The target is a bacterial NADPH-dependent FMN reductase.

Target sequence: MKRVLAFGASSSKASINRTFAIYAANAMEDVEVEIIDLNDFEMPIFSVDRETENGIHPLAHRFKEHIKAADGILISFAEHNAAYSAAYKNIYDWASRIEKSFFYDKPLCLLATSPGARGGSRVLDIAFNAYSFANKNVVTRFSLPSFYENFKEGEGIVNFELKVGFFVELEKFKAAL

Starting binder: SIGAVFAADGGEEPTVDDMVILLRMADRIDEMPGFSPAFREVLRRFVEEVLRQASPEDVREAYRRKR

The predicted pose of the binder on its target:
């Protein structure tokens, strides 16, 4: 059975991106899902000086172990100031020091959502462009705008066009596992 | 609209790959999680419309690749 690592790229416990990531992961049949919480990987802000003095932070290694164990990675990005959340960016900066390949050419399902009409599209574009360039395997993307209007607990995505578009992208990711 | 569904790819038209996925979804629609009976009916009509608007060559290729 294939294993999918899923998380919201946010440190908020009430994160809508955590909710969306869990929904997406559980929408796939016949996969083993591992959900992680970025709050378990809180590290000092990355600095070359900190790395030189103390080595790569142990939590960065633990984060990469989750990636290595997975057959595919599913991330829903919170957008903070048109970019990644500080929590995600810091984990990425620390973990990127371990080895050149971050995702080991595994399939990536990139998601984003927000309360506004942009649906986190700016952070999603940043991630898609960067990871598609570096990753030899399938990289998918999907933005869910206006989360509180288009997503209902128990039902998931309620808008027809958004739901079909979401499942099309999710199936591309699943097929690549 | 068709374009709204595929806007995430930066295009307004489904690719042959998109059509293959839609055809497979239509084949298994009663078994797929997250779709109500009413939503499933709308999905079937959507798939039919996508195939109607696509070139016959692309439709034949999509059916061939479906399985």
């Amino acid at each position: 059975m294939k294993r999918v690592l899923a998380f919201g790229a946010s440190s908020s416990k009430a994160s809508i991106n955590r909710t969306f990531a869990i929904y997406a992961a559980n929408a796939m049949e016949d996969v083993e899902v591992e959900i992680i919480d970025l709050n378990d990987f809180e590290m000092p802000i990355f600095s070359v000086d900190r790395e030189t003095e103390n080595g790569i932070h142990p939590l960065a290694h633990r984060f990469k172990e989750h990636i290595k164990a997975a057959d595919g990675i599913l991330i829903s990005f919170a957008e903070h100031n048109a970019a990644y959340s500080a929590a995600y960016k810091n984990i990425y900066d620390w973990a990127s020091r371990i080895e050149k390949s971050f995702f080991y050419d595994k399939p990536l399902c990139l998601l984003a959502t927000s309360p506004g009409a942009r649906g986190g599209s700016r952070v999603l574009d940043i991630a898609f462009n960067a990871y598609s360039f570096a990753n030899k395997n399938v990289v998918t993307r999907f933005s869910l705008p206006s989360f509180y209007e288009n997503f209902k607990e128990g039902e998931g995505i309620v808008n027809f066009e958004l739901k079909v578009g979401f499942f099309v992208e999710l199936e591309k990711f699943k097929a690549a596992l | 609209s068709i374009g709204a569904v595929f806007a995430a790819d930066g295009g307004e038209e489904p690719t042959v790959d998109d059509m293959v996925i839609l055809l497979r979804m239509a084949d298994r629609i009663d078994e797929m999680p997250g779709f109500s009976p009413a939503f499933r009916e709308v999905l079937r009509r959507f798939v039919e419309e996508v195939l109607r608007q696509a070139s016959p060559e692309d439709v034949r290729e999509a059916y061939r690749r479906k399985r």

The structures here are computed rather than measured, so read every effect on binding as a prediction.

## Step 1: F35→Y

Binder residue F35 sits in a loop, against the target's K163 and F167. Changing it to tyrosine is predicted to be strongly deleterious, and the variant cannot be placed on the target with confidence. The added hydroxyl may crowd the site or be buried without a hydrogen-bond partner. The starting design remains the template, the best design so far.

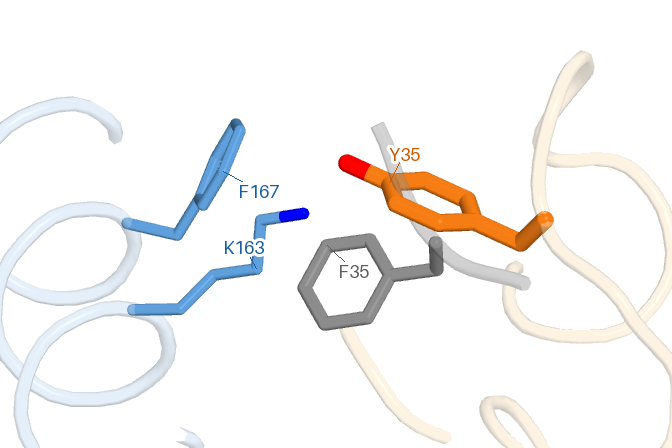
F35→Y laid onto the earlier pose, with the old side chain gray, the new one orange, and target residues K163 and F167 blue. Here and below, any dashes link polar atoms that lie close in one sampled model; the text follows the consensus of the predictions, so the two can differ.

## Step 2: F39→E

In the binder's third helix, F39 touches the target's N159, F160 and K163. With glutamate here, computed binding goes up sharply. E39 still lies against F160 and forms a salt bridge with K163, so a likely reason is that it complements the lysine's charge as phenylalanine cannot. The mutation joins the template.

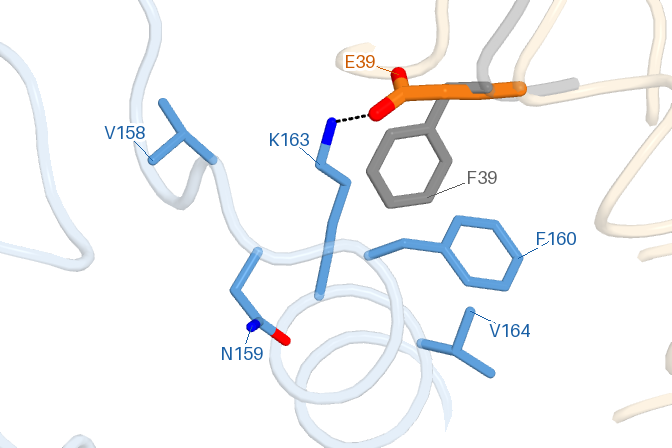
F39→E beside target residues N159, F160 and K163.

## Step 3: V42→R

One helical turn along, V42 also rests on the target's F160. The arginine variant is predicted to bind more tightly and becomes the template. R42 touches the same ring and gains no salt bridge to the target. The contacts leave the cause unclear, though a longer side chain may suit this spot better than short, branched valine.

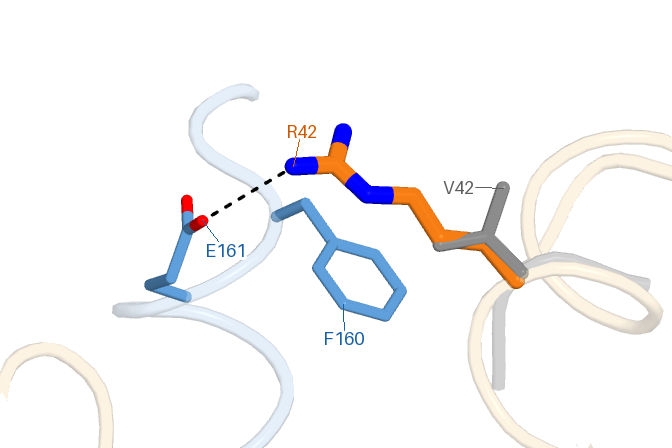
V42→R near target residues F160 and E161.

## Step 4: P33→K

The binder's loop proline P33 leans on the target's E29. Swapping it for lysine is predicted to be neutral. K33 touches the target's A27 and E29, and hydrogen-bonds to E29 and to the backbone of N26. Losing proline's rigidity may cancel these gains, and the template keeps P33.

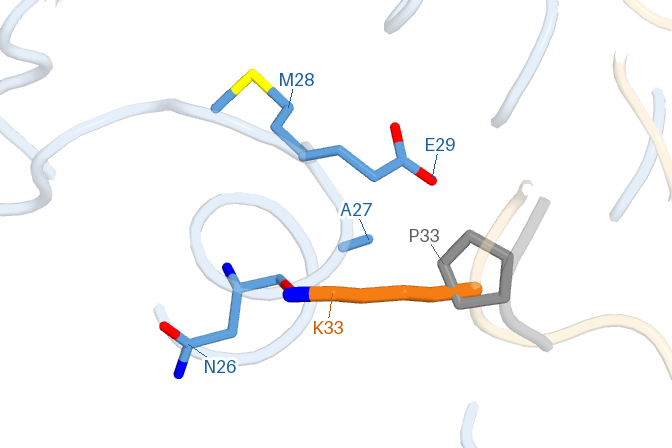
P33→K with target residues N26, A27 and E29.

## Step 5: F6→Y and I21→H

F6, in the binder's first helix, only grazes the target's V168, while I21, in the second, nestles against V168, E171 and K172. The predicted effect of mutating both is strongly negative. Y6 makes no lasting contact, and H21 keeps only K172. A polar ring may be a poor substitute for isoleucine beside V168, but either mutation could be responsible, and neither is kept.

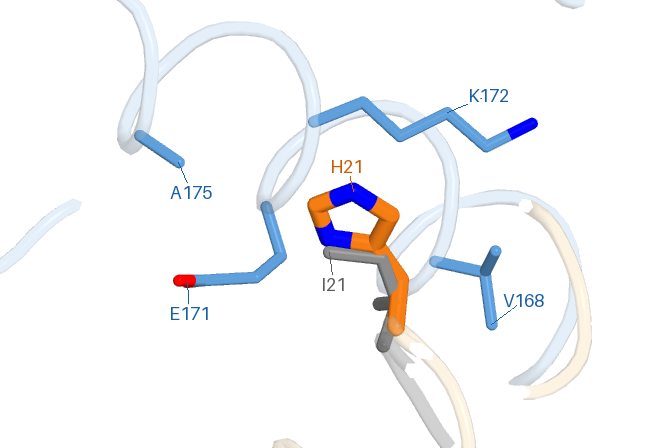
I21→H among target residues V168, E171 and K172.

## Step 6: F6→L and D18→E

This step pairs leucine at position 6, on the fringe of the target's V168, with a longer acid at position 18. D18, in helix 2, forms a salt bridge with the target's K172 and lies near the like-charged E169. Computed binding goes down, so the template stands. L6 now reaches V168, but E18 only brushes K172. The lost salt bridge is a plausible cause, although the two effects cannot be separated.

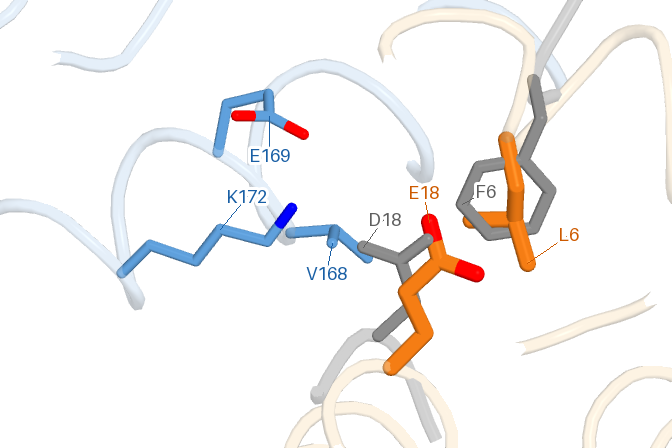
F6→L and D18→E facing target residues V168, E169 and K172.

## Step 7: A4→M

A4, in helix 1, touches the target's E161. Methionine here leaves computed binding about where it was. M4 meets the same glutamate and finds no new partner, which suggests that its extra length goes unused. Alanine stays.

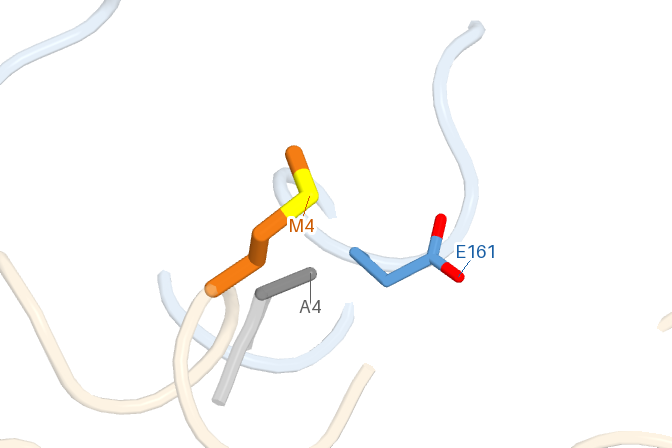
A4→M next to target residue E161.

## Step 8: D18→L and R42→K

In the template, D18 pairs with the target's K172, and R42 lies on its F160. The double mutant is predicted to bind more weakly and is set aside. L18 trades the salt bridge for a nonpolar contact with the target's V168, while K42 stays on F160. As in step 6, losing the charge pair may matter, but a second mutation again clouds the reading.

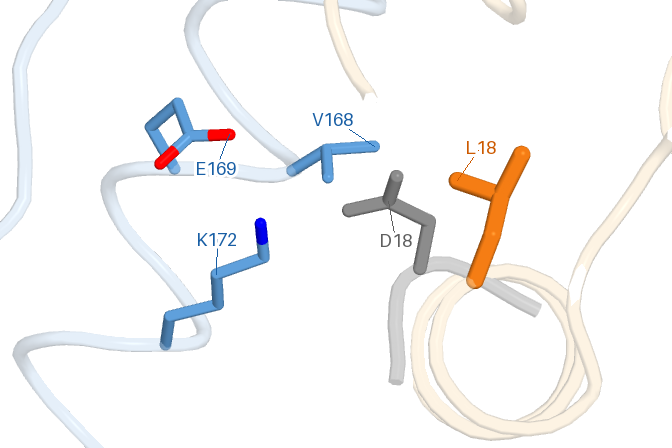
D18→L with target residues V168, E169 and K172.

## Step 9: V5→S

From helix 1, V5 fits against the target's E161 and V164. The serine variant is inferior by the score, and valine stays. S5 merely skims the target's E161 and G165, and the binder's S1 and A4 lose their hold on E161. Small, polar serine probably offers too little nonpolar surface to seat this end of the binder.

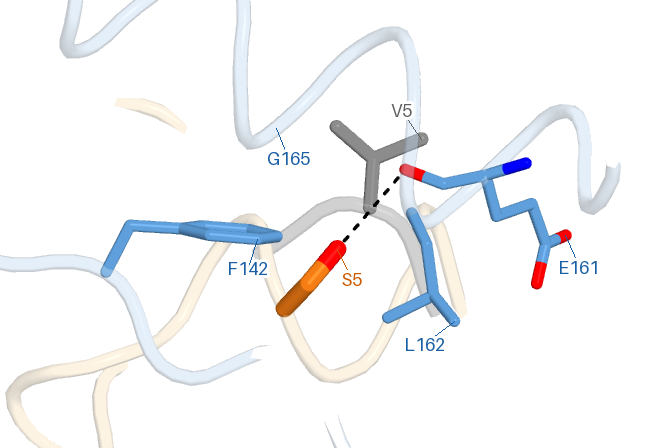
V5→S near target residues E161 and G165, with the old binder laid onto the new pose.

## Step 10: G34→L and R42→E

The loop residue G34 hydrogen-bonds through its backbone to the target's K163, and R42 contacts the target's F160. Together, these mutations are predicted to be neutral, and neither is carried forward. L34 keeps the hydrogen bond and reaches the target's Y23, A27 and F167, while E42 remains on F160. Position 42 may not need a positive charge, or a gain at one site may mask a loss at the other.

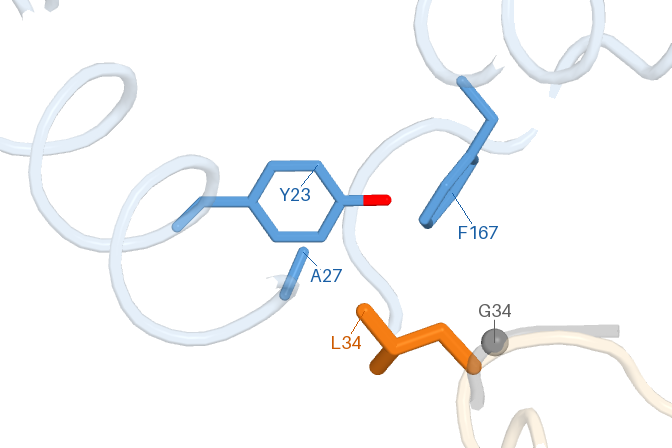
G34→L beside target residues Y23, A27 and F167.

## Step 11: I21→V

Valine shortens the binder's I21, which touches the target's V168, E171 and K172, by one carbon. Computed binding is essentially unchanged. V21 keeps the same partners, so a smaller branched, nonpolar side chain seems sufficient. The template retains isoleucine.

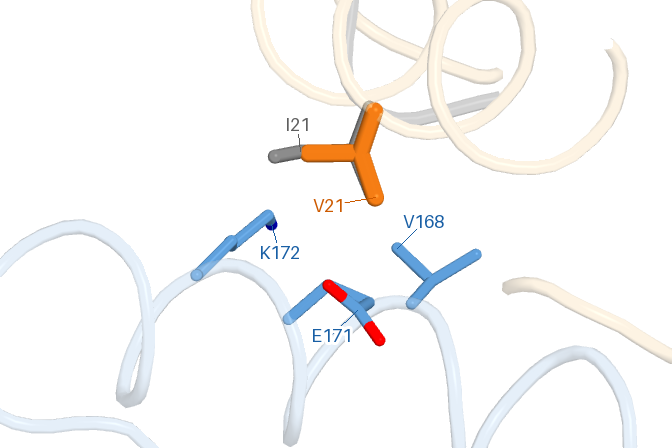
I21→V among target residues V168, E171 and K172.

## Step 12: L43→W

L43, in helix 3, sits against the target's F160 and V164. Tryptophan here has a negative predicted effect and is not kept. W43 touches V164 and F167 but leaves F160, and the binder's E39 and M25 lose contact with the target's F160 and V168, respectively. The bulky double ring may be pushing its neighbors out of place.

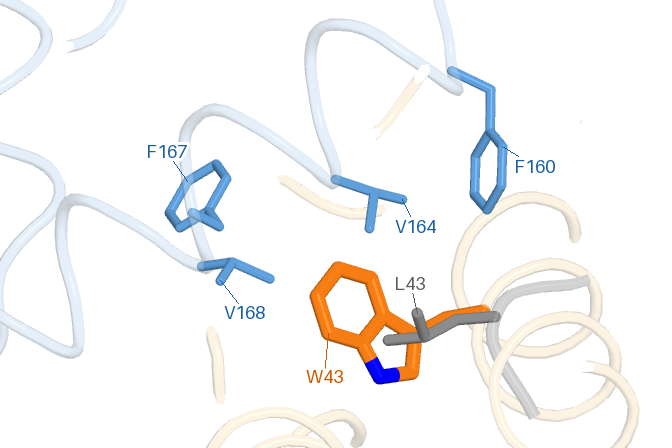
L43→W with target residues F160, V164 and F167.

## Step 13: M25→W

M25 stretches from helix 2 across the target's F167, V168 and E171. The tryptophan variant is about level with the template by the score, so methionine stays. W25 holds on to F167 and V168, but the binder's L22 and M32 lose their contacts with that patch, and its R28 loses a salt bridge to E171. The large ring may supply about as much as it displaces.

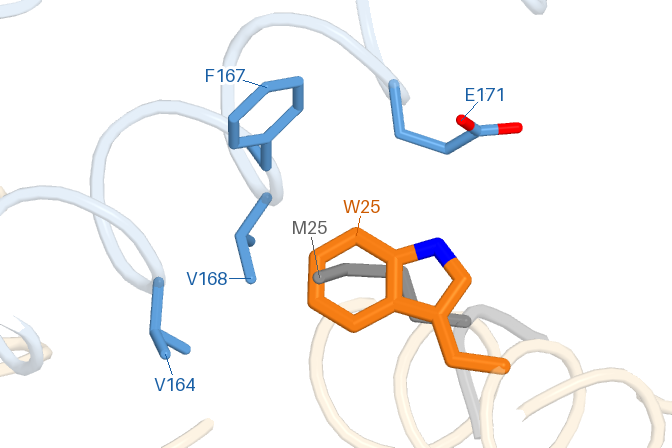
M25→W facing target residues F167, V168 and E171.

## Step 14: M25→W and R42→L

The same replacement of M25, over the target's F167, V168 and E171, now comes with leucine in place of R42, which rests on the target's F160. Computed binding hardly moves, and the template is unchanged. W25 sits much as before, and L42 touches F160. Since M25→W alone is neutral, leucine appears to stand in for arginine, suggesting that packing matters more than charge at position 42.

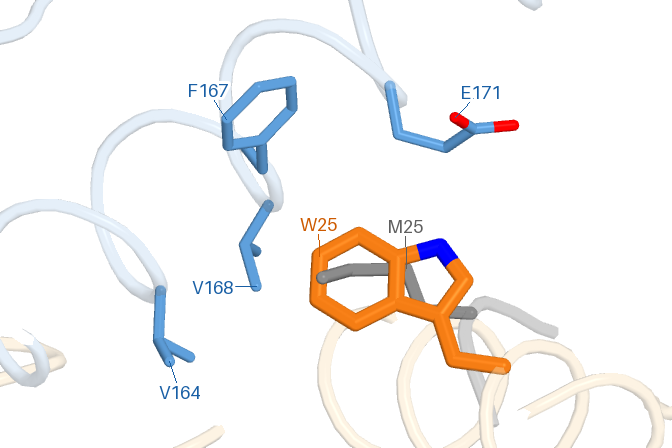
M25→W in the double mutant, near target residues F167, V168 and E171.

## Step 15: V5→I and R28→A

V5 contacts the target's E161 and V164, while R28, in helix 2, forms a salt bridge with its E171 and lies near its K174. This variant is predicted to bind far more weakly and is dropped. I5 keeps valine's partners, whereas A28 has no stable contact with the target. The missing salt bridge, crowding at position 5, or both could account for the loss.

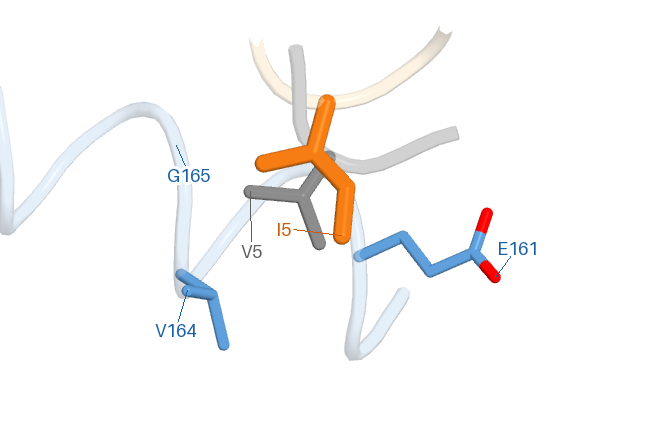
V5→I beside target residues E161, V164 and G165.

## Step 16: D9→S and M32→I

Both positions lie in binder loops, where D9 just reaches the target's R141 and M32 rests on its F167. The predicted effect is neutral, and the pair is not adopted. S9 makes a backbone hydrogen bond to R141 and touches the target's E169. Next door, the binder's A8 settles onto the target's F142 and bonds backbone to backbone with S143. I32 lets go of F167, which may offset those gains.

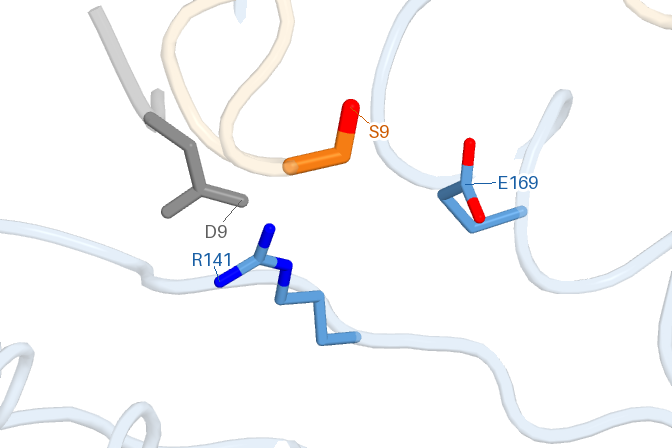
D9→S near target residues R141 and E169, with the old binder laid onto the new pose.

## Step 17: D9→S and L43→F

Serine again replaces D9, at the edge of the target's R141, this time with phenylalanine for L43, which touches the target's F160 and V164. The combination is predicted to be beneficial, and both mutations enter the template. S9 and A8 engage the target's strand as in step 16, while F43 keeps both of leucine's partners. Removing an acid near the target's E169 may let the loop settle, and a single ring may fit where tryptophan's does not. Neither mutation is tested alone, so the credit belongs to the pair.

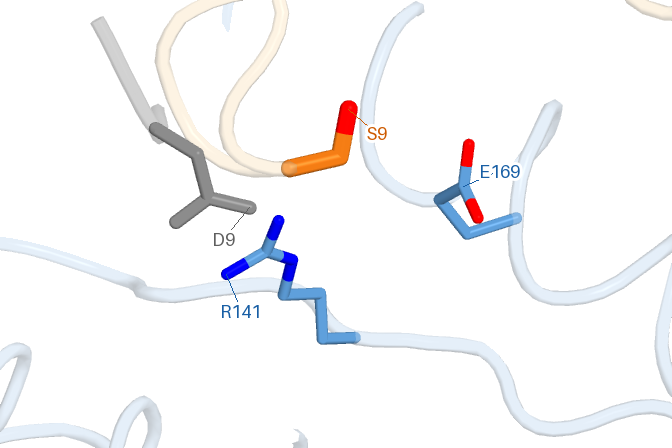
D9→S with target residues R141 and E169, the old binder again laid onto the new pose.

## Step 18: V5→L

Leucine takes the place of the binder's V5, against the target's E161 and V164. Computed binding goes down steeply, and the template keeps valine. L5 touches the same residues, but the binder's S1 loses its hydrogen bond to E161, and A4 loses contact too. The longer side chain probably props the start of helix 1 away from the target.

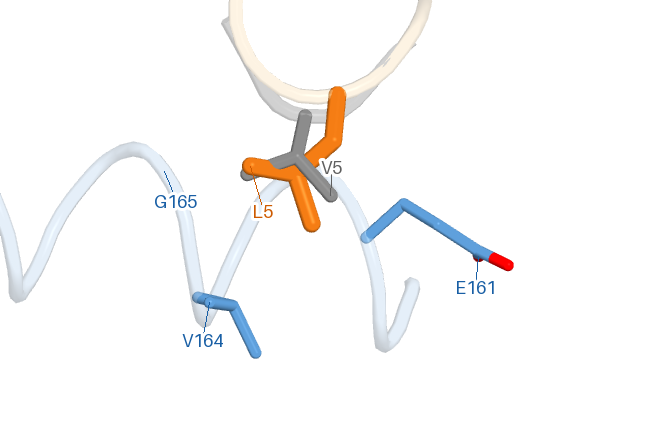
V5→L next to target residues E161, V164 and G165.

## What the predictions favor

The best design comes from step 17. It carries D9→S, F39→E, V42→R and L43→F, has a confidently modeled interface, and is predicted to bind far more tightly than the starting binder.

Final binder: SIGAVFAASGGEEPTVDDMVILLRMADRIDEMPGFSPAERERFRRFVEEVLRQASPEDVREAYRRKR

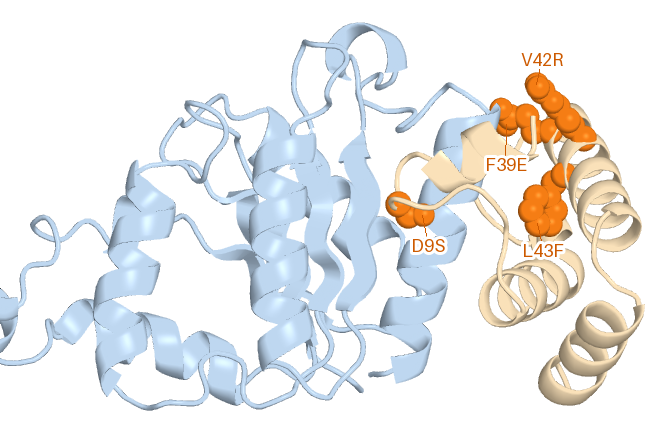
The final complex, with the target pale blue, the binder pale orange, and side chains that differ from the start as orange spheres.

The predictions favor a binder that covers the nonpolar face of the target helix, formed by F160, V164, F167 and V168, with closely fitted side chains. On the binder, that means valine at 5, phenylalanine at 35, isoleucine or valine at 21, and phenylalanine or leucine at 43. Position 42 seems to prefer something longer than valine, with no need for charge, while 4, 25 and 33 tolerate the larger residues tried.

Around that core, the favored designs pair the binder's E39, D18 and R28 with the target's K163, K172 and E171, respectively, although only position 39 is tested alone. Serine at 9 accompanies backbone hydrogen bonds to the target's strand at R141 and S143.

The changes to avoid are serine or leucine at 5, tyrosine at 35 and tryptophan at 43. Histidine at 21, isoleucine at 5 and replacements of D18 or R28 also call for caution, on the evidence of double mutants. Extra contacts alone are no guarantee: the variants that add them at 33 and 34 leave computed binding about the same.